The target is a MarR family winged helix-turn-helix transcriptional regulator from Actinomycetota.

Target sequence: MCYRTANVLGALGIALTDAQNAVLGASSGLAPTDAAALNAVAVAPGCSIGAMQVALGITQPGTVRAVDRLAGAGLVERRAGMDGRTVSLHLTSAGQELWQRQADARLDWLRQTIERLPAAERADVERVVSALLTAVTGDEESAERICRLCDEYRCPQDRCPVTLAIGPGS

Starting minibinder: SFFFLKKLVRMKKDEKLMEVLEKDQEEIIKSENKEEVKEKKLEEIKKEFPDLSDKTIDLAEKLLQKTVEDHKQ

Predicted starting complex, target first:
């Protein structure tokens, strides 16, 4: 197969990652890890730090620091159980507003980028991107990491190539 | 894989079930006997949503069980 095509695919990956990070920074003021942590709480209110760690694909201390920064900025709150030790993560009102801004800005940029293509080629994007995502999604944890910035309220999970690549267990 | 289980439950497109599961997660997190609360909440789900498929019930149980495991002392 053609090495040029592989090189170009890799370059696209870098370009899309850098552009999303720039849009998140401009819209929310958050570094990439913190933007992903905010998104995690938005799509899974009540999640634990341990669950977030797996979804982000970073260390436990790195996850705790991200939560500390979000809490210190008034975006996320920790709720304890009756014993005072259990942590459940929830967005504040400010966190909800900021999350909406970053999710909208990211999707707006991606949508506008697709719209620069001729209309006939836009269906090809959906088909090829879905096929590539199916090919690179290896397990549940990789699926969580791939989707760590996705607005899962607007992404139908019954048509998500990442979710479908793994599927429900029997 | 807590987040992946959430993706699978979202596939069912049942907003009431999602809301109930989030409440039940909070009850489990708060409780001392998390396994017992999980079983009670699962039975209440079956009663409140009698038309759920076996696969959806299984997903709900897996999500609640993951909540138990993630919040053990």
């Amino acid at each position: 197969m053609c090495y040029r095509t592989a090189n170009v695919l890799g370059a696209l990956g870098i370009a899309l990652t850098d552009a999303q990070n720039a849009v998140l920074g401009a819209s929310s003021g958050l570094a990439p890890t913190d933007a992903a942590a905010l998104n995690a709480v938005a799509v899974a209110p009540g999640c634990s730090i341990g669950a977030m760690q797996v979804a982000l694909g970073i260390t436990q201390p790195g996850t705790v620091r991200a939560v500390d920064r979000l809490a210190g900025a008034g975006l996320v709150e920790r709720r304890a159980g009756m014993d005072g030790r259990t942590v459940s993560l929830h967005l504040t009102s400010a966190g909800q507003e900021l999350w909406q801004r970053q999710a909208d800005a990211r999707l707006d940029w991606l949508r506008q980028t697709i719209e620069r293509l001729p209309a006939a080629e836009r269906a090809d994007v959906e088909r090829v991107v879905s096929a590539l995502l199916t090919a690179v999604t290896g397990d549940e944890e990789s699926a969580e990491r791939i989707c760590r910035l996705c607005d899962e309220y607007r992404c139908p999970q019954d048509r998500c190539p990442v979710t479908l690549a793994i599927g429900p267990g029997s | 894989s807590f987040f992946f289980l959430k993706k699978l439950v979202r596939m069912k497109k049942d907003e009431k079930l999602m809301e109930v599961l989030e409440k039940d997660q909070e009850e489990i997190i708060k409780s001392e006997n998390k396994e017992e609360v999980k079983e009670k909440k699962l039975e209440e789900i079956k009663k409140e949503f009698p038309d759920l498929s076996d696969k959806t019930i299984d997903l709900a149980e897996k999500l609640l069980q993951k909540t138990v495991e993630d919040h053990k002392q």

All structures and binding effects here are computed predictions, and none comes from an experiment.

The predicted verdict on the first candidate, M11A with Q25H, is sharply reduced binding. Binder M11, in helix 1, lies against target Q157, D158 and T163, while Q25 in helix 2 has no lasting partner. Alanine probably leaves the methionine's patch uncovered, though the candidate cannot be placed reliably enough to tell. The starting design remains the incumbent.

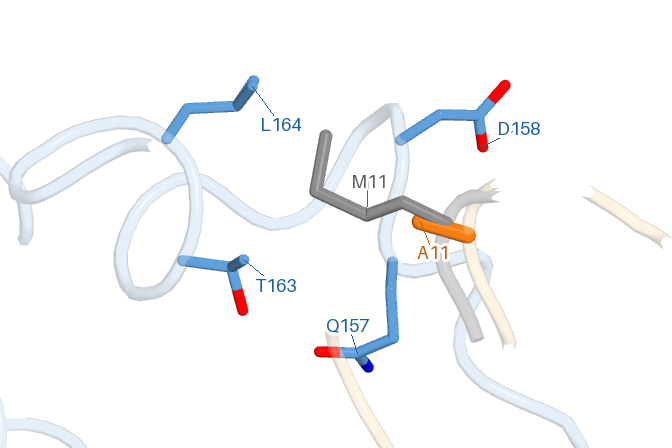
M11A overlaid on the incumbent's pose, with the old side chain gray, the new one orange, and target Q157, D158 and T163 blue. Here and below, any dashes link polar atoms that lie close in one sampled model; the text counts only contacts that most of the models share.

Should the binder carry F2E, F4N and E26H, its predicted affinity will fall steeply. In helix 1, F2 covers target A44, C47 and A51, and F4 covers target E140, A143, E144, T163 and I166; binder E26 only grazes target H90. No dependable complex emerges, plausibly because polar side chains replace two rings that bury nonpolar surface.

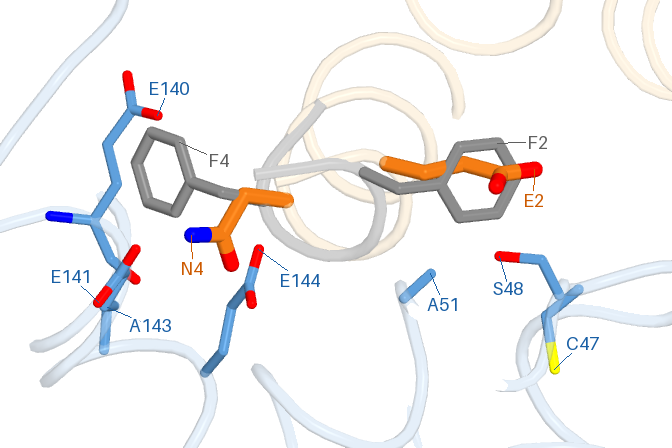
F4N and F2E on the incumbent's pose, near target C47, A51, A143 and E144.

In silico, S1E, R10M and D58E together should greatly lower affinity. Binder R10 forms a salt bridge with target E152 and a hydrogen bond to the target V43 backbone, and methionine can replace neither. S1E may also be repelled by target E140, while binder D58 has no regular contact. The new binding geometry is unresolved.

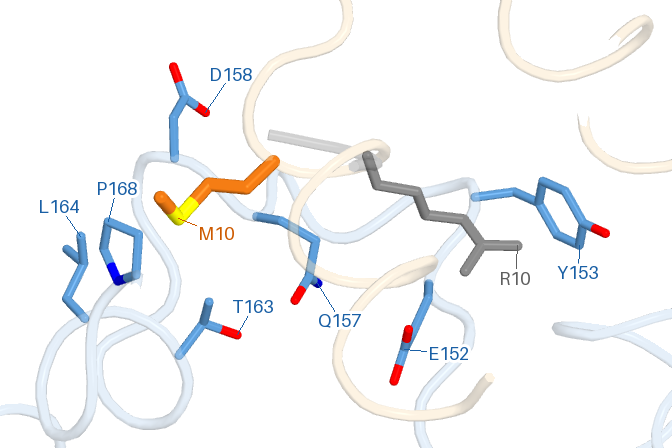
R10M on the incumbent's pose, near target E152, Y153 and Q157.

When S1N and F3I enter the incumbent, modelled binding declines sharply. Binder S1 touches target E140, and F3 sits among target A40, V43, A44, C47, A51, A55 and E144. Branched isoleucine may fill this largely nonpolar pocket less well than a flat ring, but there is no trustworthy structure to check.

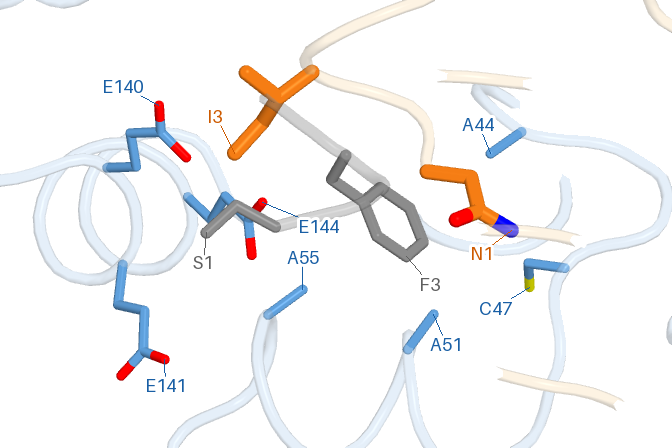
F3I and S1N on the incumbent's pose, near target A44, A51, A55 and E140.

For F4M with K7R, the computed verdict is reduced binding. Binder K7 lies along target C147 and Q157 and pairs with target E152. Arginine keeps the charge and methionine keeps position 4 hydrophobic, so shape may matter at one or both sites. How this candidate docks is uncertain.

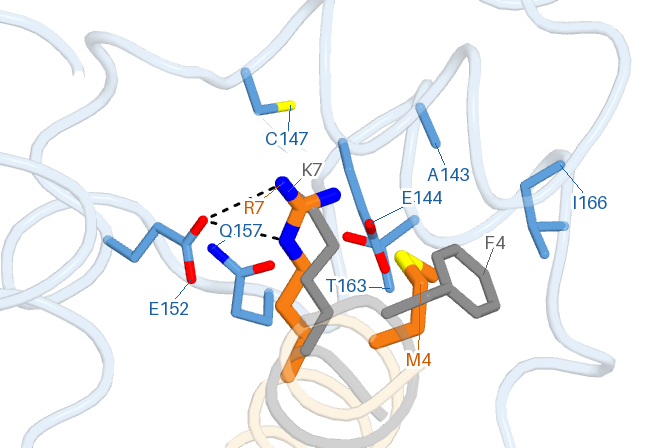
F4M and K7R beside target E144, C147, E152 and I166.

Should the binder take on K7D and R10V, its affinity is expected to drop far. Both original side chains form salt bridges with target E152. Valine removes one positive charge and aspartate reverses the other, which probably explains why no clear binding arrangement is found.

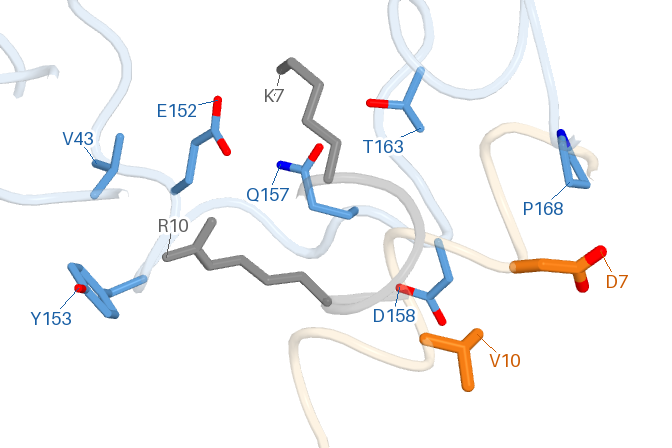
R10V and K7D on the incumbent's pose, near target V43, E152 and Q157.

In silico, Q25H with K72S should raise affinity. Unlike the glutamine, binder H25 rests on target G46 and hydrogen bonds to its backbone, which glycine leaves accessible. Elsewhere, binder F3 reaches target M52, and binder I29 and H71 gain hydrogen bonds with target M82 and T86, respectively. Position 72 has no steady partner either way, making H25 the likelier contributor and M11A the likelier liability in the first candidate. This becomes the incumbent.

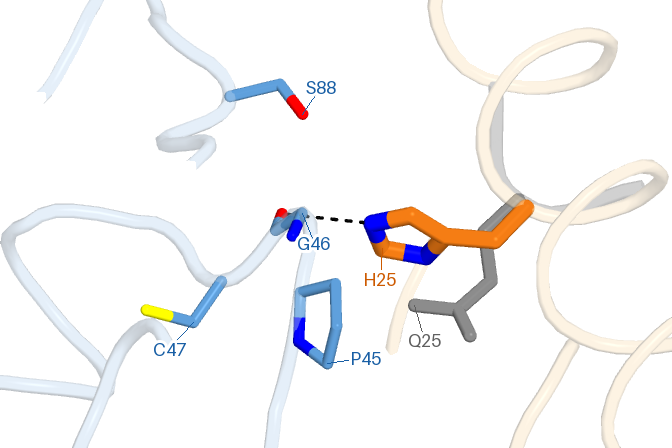
Q25H beside target P45, G46, C47 and S88.

When L8I and E32K are introduced, predicted binding declines. Binder position 8 keeps target P168 and adds G167, and K32 in a binder loop settles against target M82. However, binder S1, F2 and F4 lose packing against target E140, A51 and T163, respectively, suggesting that helix 1 sits less snugly.

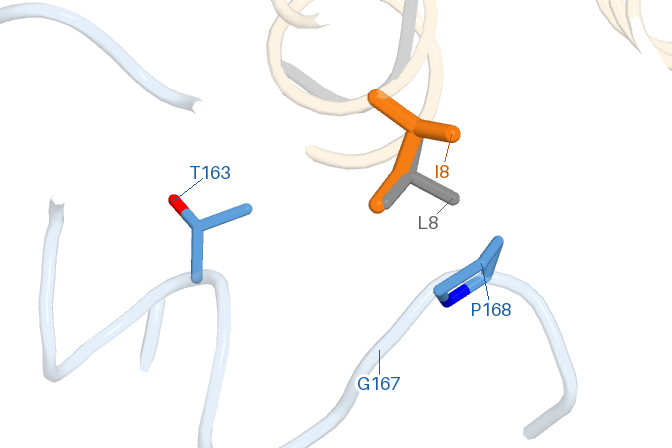
L8I beside target T163, G167 and P168.

The modelled verdict on L8I with E32D is reduced binding. Binder I8 still meets target P168, D32 only brushes target M82, and the same packing disappears at binder positions 1, 2 and 4. Similar results with opposite charges at position 32 point toward the shared isoleucine, whose branching may fit poorly here.

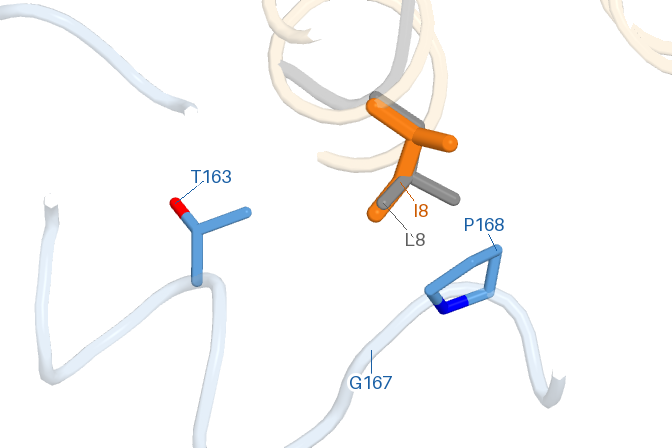
L8I in this candidate, with target T163, G167 and P168.

Should the binder carry K6F and K62T, its computed affinity will fall. The ring at binder position 6 finds only target A44, as lysine does, and position 62 in helix 4 loses a faint touch on target S170. Binder R10 gains a hydrogen bond to target Y153, while binder F2 leaves target A51. These mixed changes do not clearly explain the result.

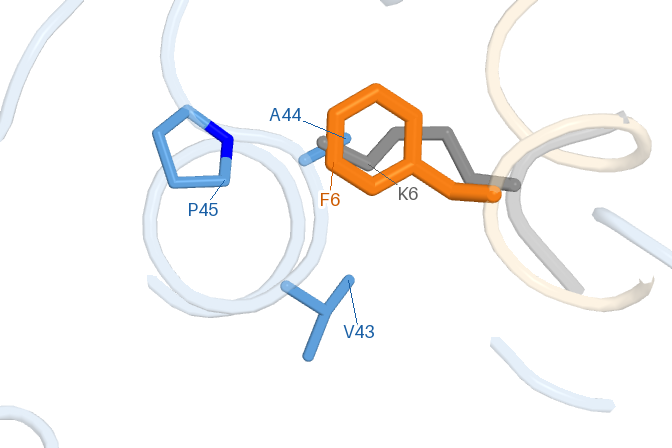
K6F beside target V43, A44 and P45.

In silico, S1H, E22T and E26D should lower affinity substantially. In the incumbent, S1 hydrogen bonds to target E140 and E144, E26 does so to target S88 and H90, and E22 skims target P45. Histidine may crowd the first site and aspartate may fall short of the second, although the candidate's placement is unclear.

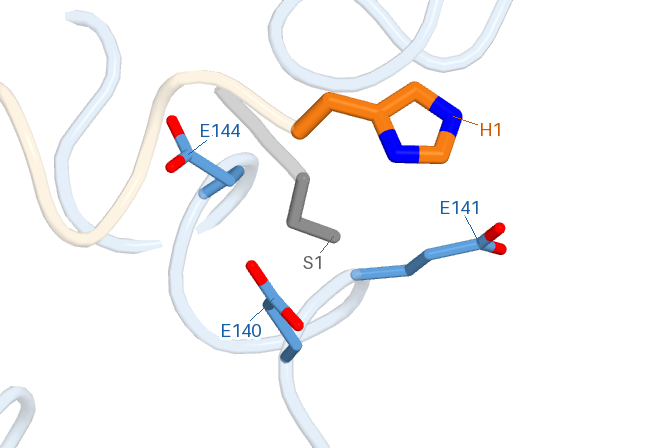
S1H beside target E140, E141 and E144.

When F4Y, K7R and L8S go into the incumbent, predicted binding declines steeply. Tyrosine adds a hydroxyl to a closely packed ring, arginine reshapes a partner of target E152, and serine removes nonpolar bulk facing target P168. Without a reliable complex, any of these could be responsible.

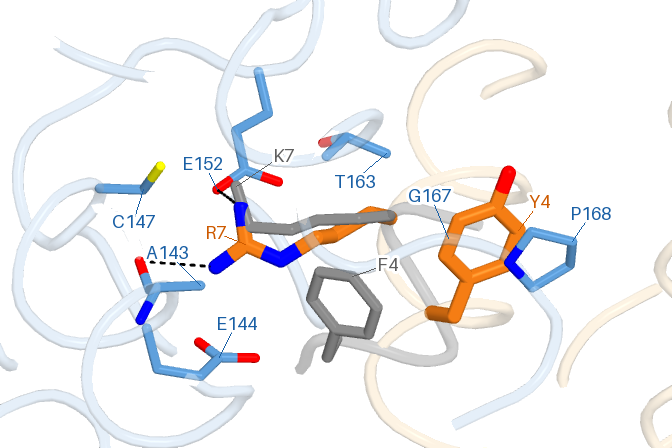
F4Y and K7R beside target A143, E144, C147 and E152.

The computed verdict on F4M, K6R and H25Q is much weaker binding. Binder M4 loses target A143 and T163 and the backbone hydrogen bond to target E144, while reverting to Q25 gives up target G46. Binder R6 gains a hydrogen bond to the target V43 backbone, and binder E26 a salt bridge with target R79, apparently too little to compensate.

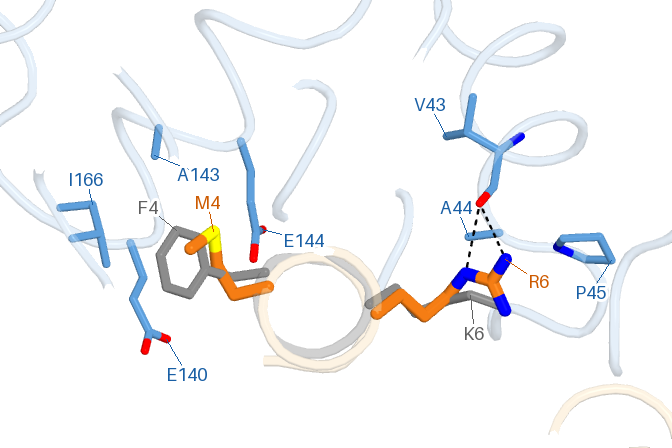
F4M and K6R beside target V43, A44, E144 and I166.

Should the binder adopt M11Q, E26Q and E32W, its predicted affinity will fall sharply. Glutamine makes position 11 polar where it meets target Q157, D158 and T163, and removes the charge at position 26 beside target S88 and H90. Tryptophan adds bulk near target M82. No settled geometry results, but a second setback involving M11 hints that methionine matters.

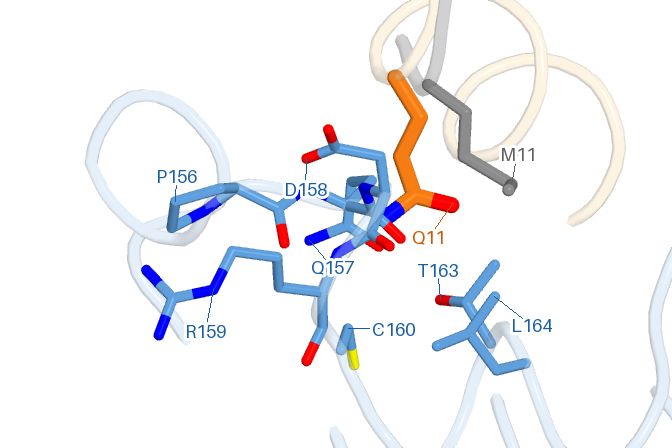
M11Q on the incumbent's pose, near target Q157, D158 and T163.

In silico, V20A, E32K and H71F should raise affinity. In helix 4, F71 trades the histidine's hydrogen bond to target T86 for broader packing across target S48, T86, V87 and S88. Binder K32 leans on target M82, and position 20 stays out of the interface. The phenyl ring's wider coverage is a plausible cause, though it is not tested alone. All three mutations carry forward.

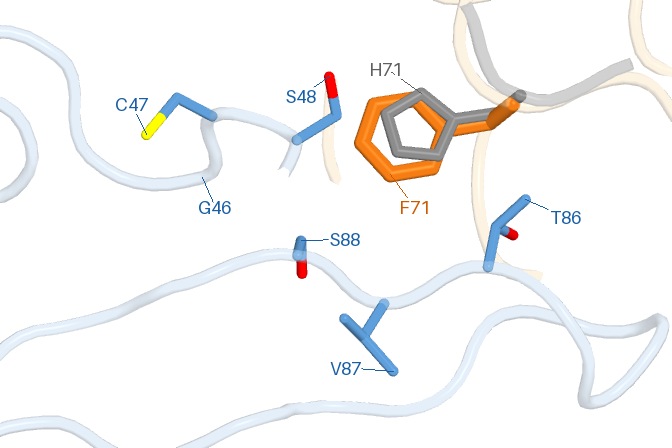
H71F beside target S48, T86, V87 and S88.

When S1M, F2L and K30F are introduced, modelled binding drops heavily. Methionine cannot reproduce the serine side chain's hydrogen bond to target E144, and leucine offers target A44 and C47 less flat surface than phenylalanine. Binder K30 hardly reaches target M82, so the first two mutations seem likelier causes, though the bound arrangement is undetermined.

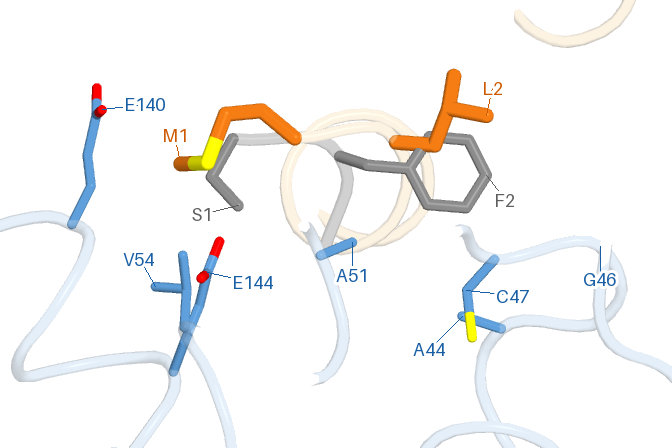
F2L and S1M beside target A44, C47, E140 and E144.

The predicted verdict on I29V with E39K is improved binding. Binder V29 in helix 2 keeps the backbone-to-backbone hydrogen bond with target M82, and position 39 in helix 3 has no stable target contact before or after. The contacts do not explain the gain. Both mutations join the incumbent.

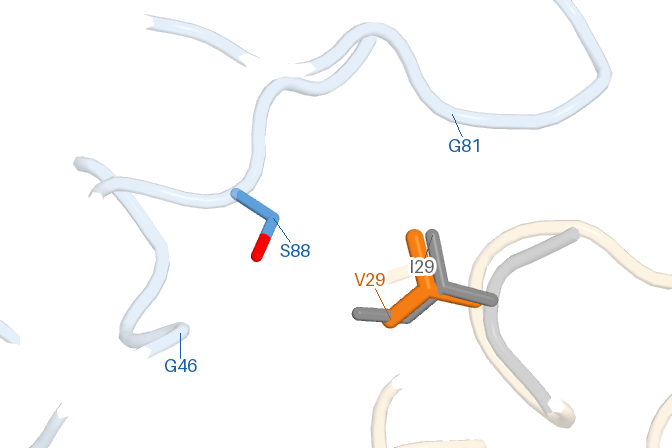
I29V beside target G46, G81 and S88.

Should the binder carry R10K and K13R, its affinity is expected to fall greatly. Binder R10 links target E152 with the target V43 backbone, and K13, in the loop after helix 1, pairs with target D158. Both charges survive, yet no convincing complex forms, suggesting that reach and hydrogen-bond geometry matter as well.

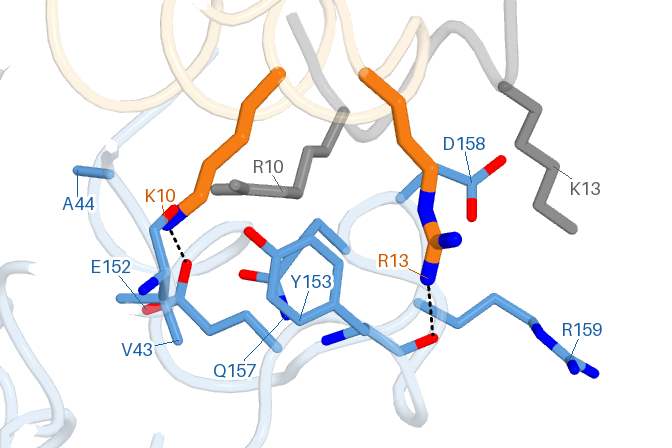
R10K and K13R beside target V43, E152, Q157 and D158.

The best design carries V20A, Q25H, I29V, E32K, E39K, H71F and K72S. Its modelled interface is well defined, and it is predicted to bind far better than the start.

Final sequence: SFFFLKKLVRMKKDEKLMEALEKDHEEIVKSKNKEEVKKKKLEEIKKEFPDLSDKTIDLAEKLLQKTVEDFSQ

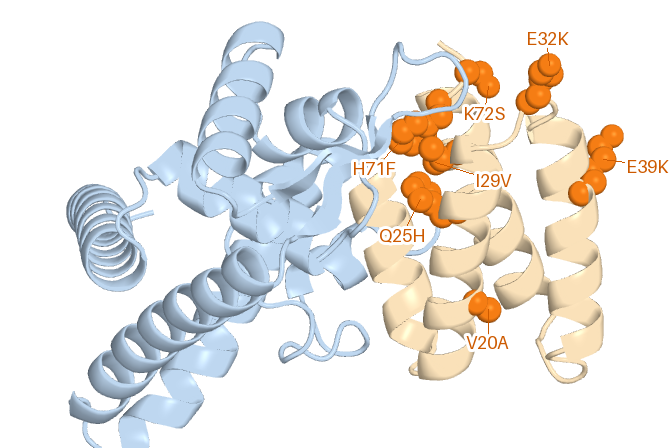
The final complex, with the target pale blue, the binder pale orange, and side chains that differ from the start as orange spheres.

The predictions favor a binder that preserves the contact face of helix 1. That means phenylalanines at positions 2 and 3 against the nonpolar patch around target A44, C47 and A51, another at 4 against target A143, T163 and I166, and leucine at 8 and methionine at 11 alongside. Binder K7 and R10 pair with target E152, and binder K13 with target D158. Beyond this face, the favored designs offer histidine at 25 to target G46, glutamate at 26 to target S88 and H90, the backbone of 29 to target M82, and phenylalanine at 71 to target S48 and T86 through S88.

Because every candidate combines mutations, these individual preferences are inferences. Taken together, the predictions argue against shrinking the hydrophobic anchors or making them polar, against removing the positive charges facing target E152, and against assuming that a chemically similar side chain will serve equally well in helix 1.